Fitting a nanobody to a MarR family regulator

The site on this bacterial DNA-binding MarR family transcriptional regulator is mostly helical, with small aliphatic patches set among acidic and basic side chains. A binder has to cover the hydrophobic surface while giving the neighboring charges either a partner or access to water.

The target sequence is: MSMRKMNVSSGEAWIGYSLKITQHRLRQRLEAELAGTGVSAAQNAVLLAIDENPQISNASLARAAFVTPQSMQGMLVTLERDGFITRTPHPEHGRIIMTELTDKGKAAARAGIIAAETVERRMLSGLTGDETRLLDSLLRRCADALEGE

The starting nanobody is: QVQLQESGGGLVQAGGSLRLSCTTSGFTSGISVVSWFRQAPGEEREFVGEIRSSLGLERYADSVKGRFTISRDNAKNTFYLQMNSLKTEDTAVYYCARSPRGVYIGTSPEYFDPWGQGTQVTVSS

A model of the two together, with the target as the first chain:
């Protein structure tokens, strides 16, 4: 059976659907690579952001993880309960909460970076270097076109 | 305000060595990761390498593996790029940049902010 009409002249080859499928499979692979670490891909992104900035705000964490600030609050409670982070008042500025990775949190963050690199390598394995650079450029231009009003 | 400043660039003969410094300031808790990039004339910025000391990870572009080494001096808020066995192809402006966090741990320059102003490295034959 021909797929001809999925590739019609005015861009009716549903690039948005291709992106949706690709993102879905990427997420599935990443969660599989993170199995056994005890954290989801979203939680791992939070751990990485905390590692870089222990004083990072809840709003900035939510942006890094693509979740609402309210969802981020729940994630931080869970991460602390499960032993990935500690949250303590700043010793000299009591209004500031220092969030730090535990050894368990650092191990999970490391596994997340390795997992992301593994999945990326697999996703791109059928592409040349030039095709990869072009794909990145095209995706960035598409994302830019959707930003703003 | 948050700033990154590169130094140590210059003219060096092929086969020689040079060490670049990236000094960080304006970060409340210090910065744990910077990435090094370079840009040759007429080319796009290219990832060179990074170190994530707290996680025990190092990454290098294939073109510099075995020749370049990144290290960090936490006491001085400074990252170093040691460049050995330099080639004329290493001629470029070298930048350090902060790596913000996202779902993908990529090397595309668009994901980095802020950037240093750059330091020129010129390798003569």

All structures and outcomes here are computed predictions, with nothing measured at the bench. Numbering runs sequentially along each chain and follows no antibody scheme.

At the start, the binder's CDR2 lays L55 against target D51, K106 and A109, and L57 against target R110 and I113. Binder R59, R98 and E110 form salt bridges with target E117, E52 and R140, respectively. Each round mutates the best design so far, called the reference, and is compared with it.

Round 1 makes T28→Q, S32→Y and S99→H, and the calculation strongly disfavors it. In CDR1, S32 had hydrogen-bonded to the backbone of target D51, while binder T28 and S99 only grazed the surface. The variant cannot be placed reliably. Tyrosine may be too large for the serine's niche, though the mutations are not tested separately.

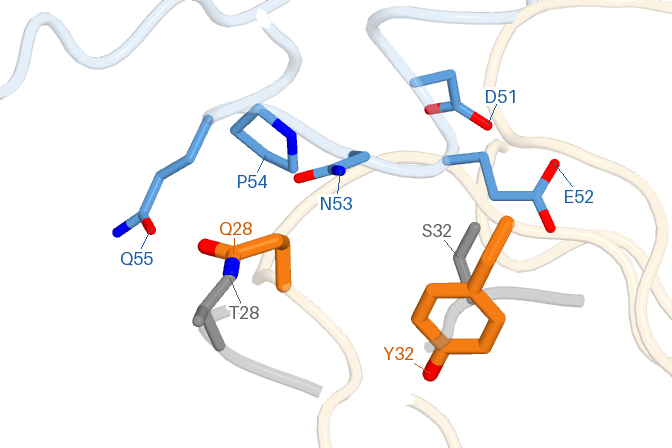
T28→Q and S32→Y are laid onto the earlier pose near target D51 to Q55, with old side chains gray, new ones orange and target residues blue. In every panel, a dashed line is a polar contact in that particular model; the text goes by what most predictions agree on, which may be fewer bonds.

Round 2, with L57→E, R59→K and P100→N, is also strongly disfavored. L57 had covered target R110 and I113, R59 had paired with target E117, and P100 had brushed target E52. No dependable pose remains. A carboxylate against isoleucine is a plausible liability, and lysine may not reproduce arginine's geometry.

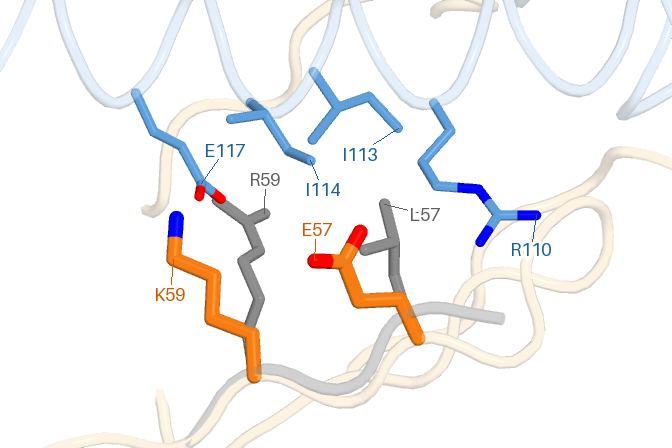
L57→E and R59→K are overlaid on the earlier pose beside target R110, I113, I114 and E117.

Round 3 tries I31→F alone, and the calculation comes down heavily against it. This CDR1 isoleucine only skimmed target E52, yet the complex becomes uncertain without it. The ring may crowd the loop, but the contacts do not establish that.

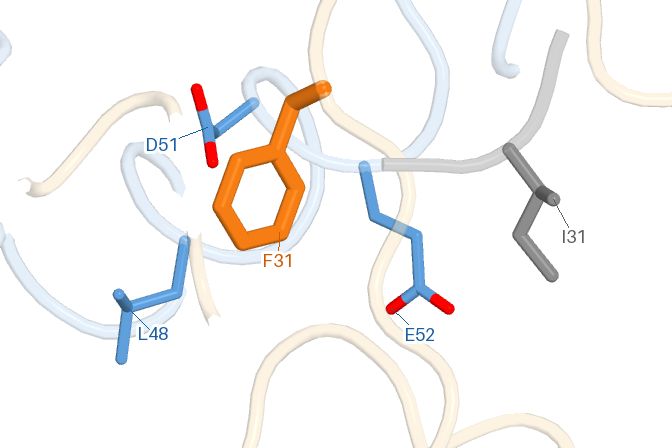
I31→F is set on the earlier pose near target L48, D51 and E52.

In round 4, S108→G is strongly disfavored. The CDR3 serine made just a glancing contact with target D136, too little to explain why the variant has no convincing pose. Glycine may make the loop too flexible.

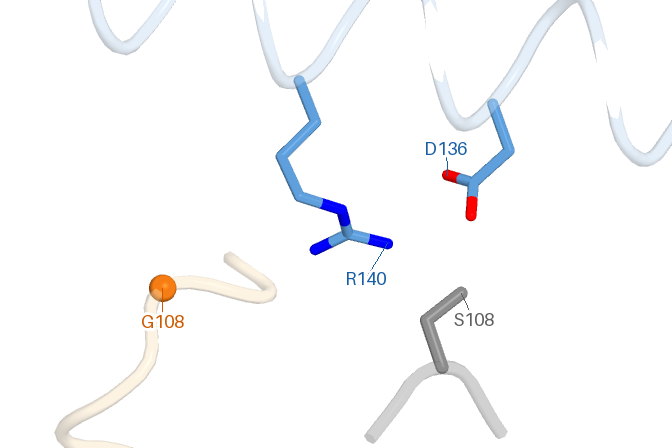
S108→G is shown on the earlier pose with target D136 and R140.

Round 5 introduces S99→R, which is strongly favored and becomes the reference. The CDR3 serine had grazed target E52, but the arginine holds no lasting target contact. The pose shifts: binder L55 gains packing on target R110, L57 reaches target I114, and the G102 backbone hydrogen-bonds to target E52. Meanwhile S32 loses its bond to target D51, and I105 leaves target I113. The benefit looks indirect, perhaps through loop shape or added positive charge near an acidic surface.

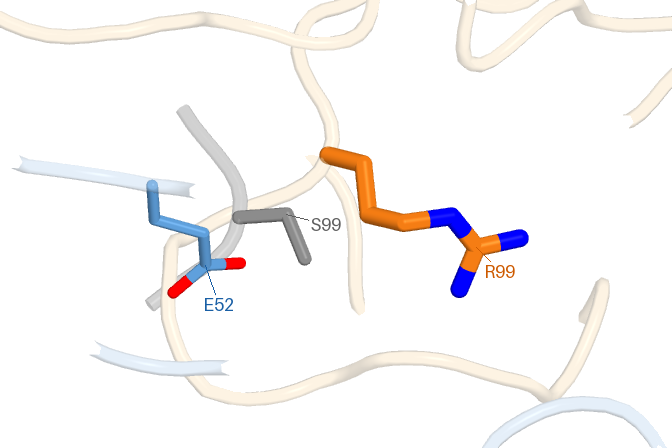
S99→R is shown with target E52.

Round 6 makes Y104→W, and the calculation is essentially indifferent, so tyrosine stays. In CDR3, Y104 rests against target L48, E52 and I113, whereas tryptophan lies on target A45 and L48. Both hydrogen-bond to target E52, suggesting that either aromatic with a polar donor can serve.

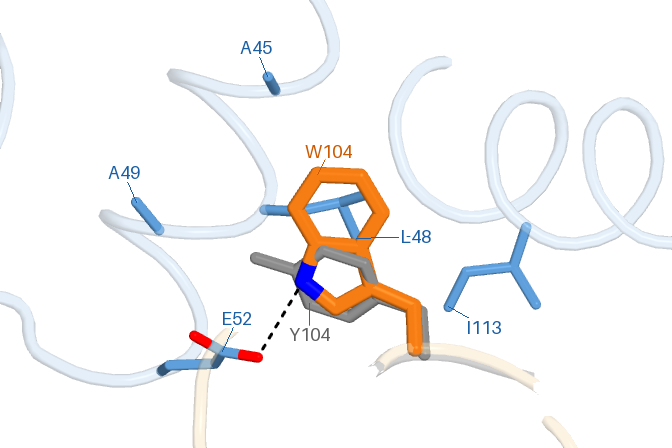
Y104→W sits among target A45, L48, A49, E52 and I113.

Round 7 combines R99→L, R101→P, Y104→R and I105→F, and is disfavored. R104 keeps target L48 but loses the tyrosine's contacts with target E52 and I113, and P101 only brushes the E52 that R101 leaned on. F105 covers target A116, E117 and E120 as isoleucine did, while position 99 still has no steady partner. Binder L55 also loses packing on target R110. Thinner contact around target E52 may contribute.

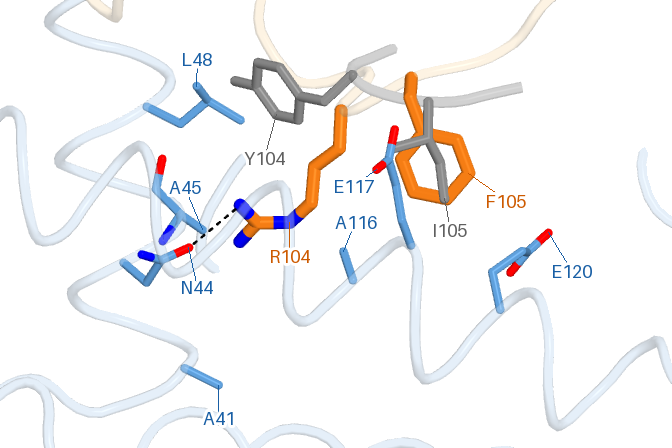
Y104→R and I105→F appear with target A45, L48, A116, E117 and E120.

Round 8 brings I31→L, S54→N and P100→L, a set that the calculation favors and that is carried forward. N54 keeps the serine's hydrogen bond to target D51, L100 skims target E52 as proline did, and position 31 has no persistent contact either way. Elsewhere, binder E110 no longer sits close to target D136. Easing that repulsion may outweigh the loss of L57's contact with target I114 and Y104's bond to target E52.

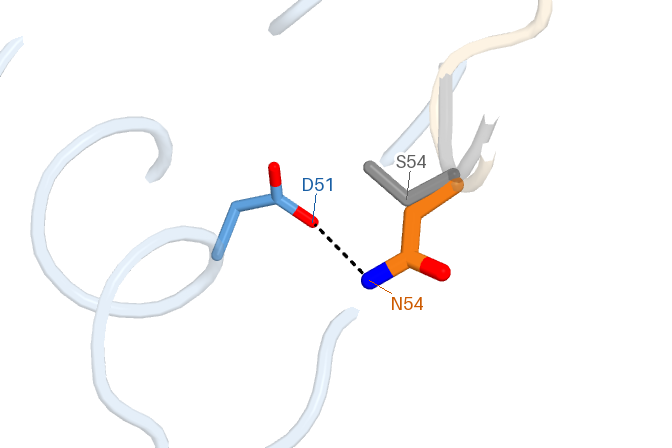
S54→N is shown beside target D51.

Round 9 applies L55→G, R59→Q, L100→D and R101→Q, and is heavily disfavored. Glycine removes the side chain that lay across target D51, K106 and A109, and glutamine cannot form the salt bridge to target E117. The other mutations make CDR3 more negative where it grazed target E52. Any of these could explain the lack of a reliable pose.

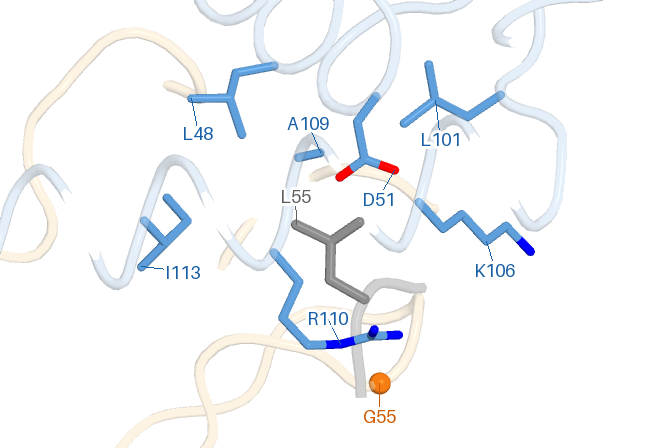
L55→G is laid onto the earlier pose near target D51, K106, A109 and R110.

In round 10, T28→Y, L57→E, I105→M and S108→R are together strongly disfavored, and the binder's placement is again uncertain. T28 and S108 were peripheral, whereas L57 covered target R110 and I113, and I105 covered target A116, E117 and E120. The echo of round 2 casts suspicion on glutamate at 57 without isolating it.

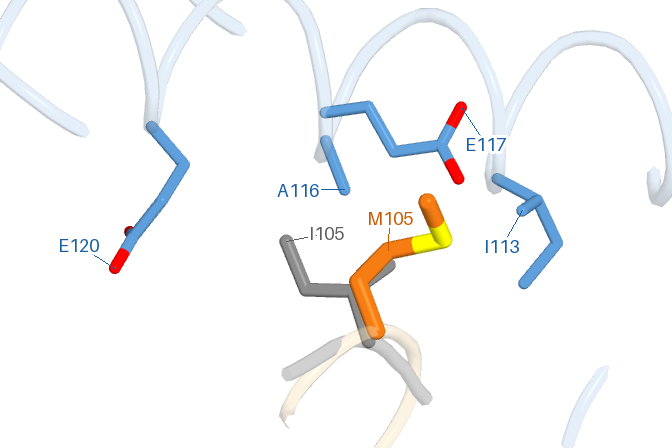
I105→M is overlaid on the earlier pose with target I113, A116, E117 and E120.

Round 11 makes F27→L, L31→I, L57→I and R101→P; the calculation favors the result, which becomes the reference. I57 keeps the leucine's partners, P101 has no steady contact, and Y104 leaves target I113. The gains lie in CDR1: L27 brushes target N53 and Q55, the restored I31 rests on target E52, and T28 meets target H90. The backbones of binder T28 and S29 also hydrogen-bond to target Q55. A better-seated CDR1 is the likely benefit, though no single mutation can claim it.

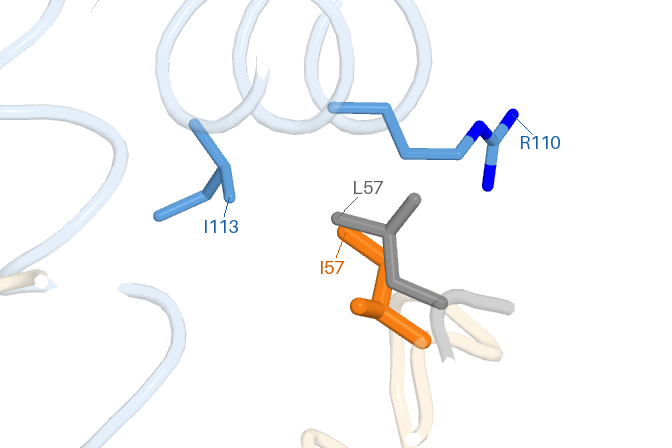
L57→I is shown against target R110 and I113.

Round 12, with S29→D, S32→D and I57→L, is strongly disfavored. S29 had hydrogen-bonded to target Q55, and S32 to the backbone of target D51 and E52. Now D29 merely grazes target P54, D32 has no stable partner, and T28 loses its hold on target Q55 and H90. L57 keeps its packing and adds target I114, so the aspartates, near an acidic stretch, are the likelier cause.

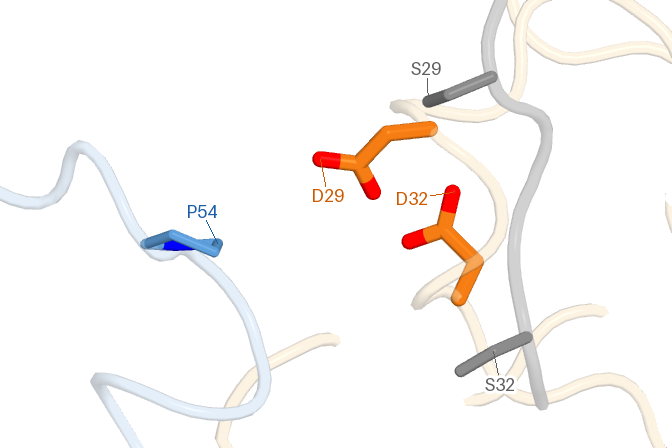
S29→D and S32→D appear near target P54, with the old binder laid onto the new pose.

Round 13 tries R52→N, L55→F and Y104→F, which the calculation disfavors by a wide margin. F55 spreads farther than leucine, reaching target L48, L101 and I113, but N52 scarcely meets the I113 that arginine covered. F104 lacks the hydroxyl that bonded to the backbone of target A45. The pose shifts and CDR1 loses its backbone bonds to target Q55, so the extra local packing may come at the expense of overall fit.

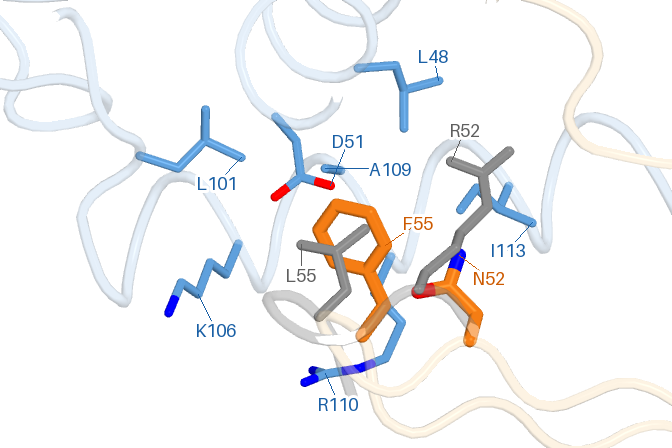
L55→F and R52→N are shown with target L48, D51, L101, K106, A109, R110 and I113.

In round 14, I31→R, N54→Y and Y111→P are strongly disfavored. R31 keeps contact with target E52 and adds salt bridges to target D51 and E100. However, Y54 loses the hydrogen bond to target D51, and P111 loses the one to target D136. The binder moves and CDR1's backbone bonds to target Q55 break, losses that the new ion pairs apparently cannot repay.

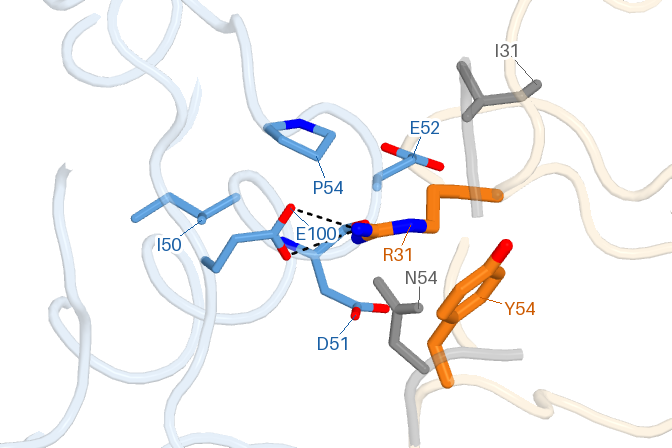
I31→R and N54→Y appear with target I50, D51, E52, P54 and E100.

Round 15 makes S32→R, V33→A and I105→L, and the calculation disfavors it. R32 trades the serine's bonds to the target backbone for packing on target P54 and a salt bridge to target E100. A33 loses the valine's contact with target E52, and L105 no longer reaches target E120. Binder N54 gains a bond to target K106, but binder T28, I31 and I57 each lose packing, suggesting a looser fit.

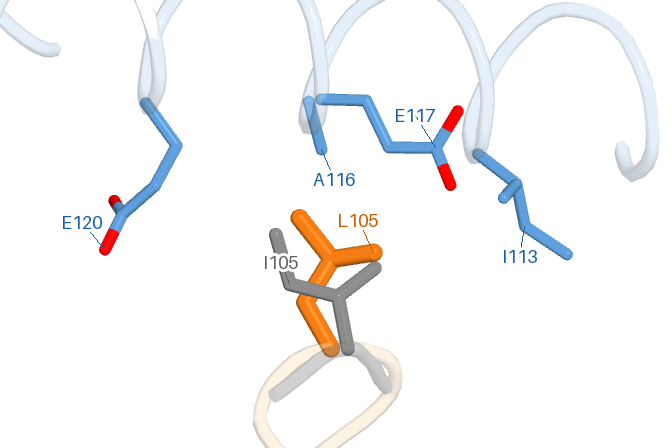
I105→L is shown beside target I113, A116, E117 and E120.

The best design is the reference from round 11, which the calculation strongly favors over the start and models with a confident interface. It carries F27→L, S54→N, L57→I, S99→R, P100→L and R101→P.

Its sequence is: QVQLQESGGGLVQAGGSLRLSCTTSGLTSGISVVSWFRQAPGEEREFVGEIRSNLGIERYADSVKGRFTISRDNAKNTFYLQMNSLKTEDTAVYYCARRLPGVYIGTSPEYFDPWGQGTQVTVSS

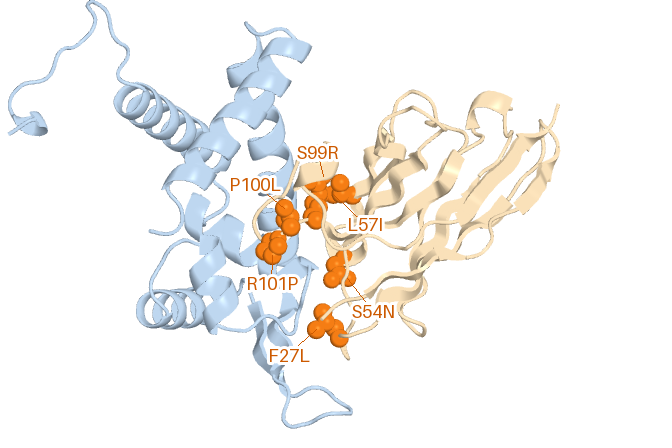
The final complex shows the target in pale blue and the binder in pale orange, with side chains that differ from the start as orange spheres.

Against this target, the predictions favor a CDR1 that lies close enough for backbone hydrogen bonds. That means small, neutral T28 and S29 at target Q55, S32 at target D51 and E52, and branched I31 and V33 against target E52. In CDR2 they favor a compact hydrogen-bonding residue at 54 for target D51, aliphatic residues at 55 and 57 along the helix from target K106 to I113, and arginines at 52 and 59 for target I113 and E117.

In CDR3, the preferred design pairs R98 with target E52 and sets an aromatic with a donor at 104 over target A45 and L48. It lays I105 on target A116, E117 and E120, with E110 and Y111 meeting target R140 and D136. Arginine is favored over serine at binder position 99 despite having no steady contact.

The predictions argue directly against phenylalanine at binder position 31 and glycine at 108, at least in the starting design. From combined mutations, they also caution against acids at 29, 32 or 57, bulk at 32, 54 or 55, and any new salt bridge or packing that unseats CDR1.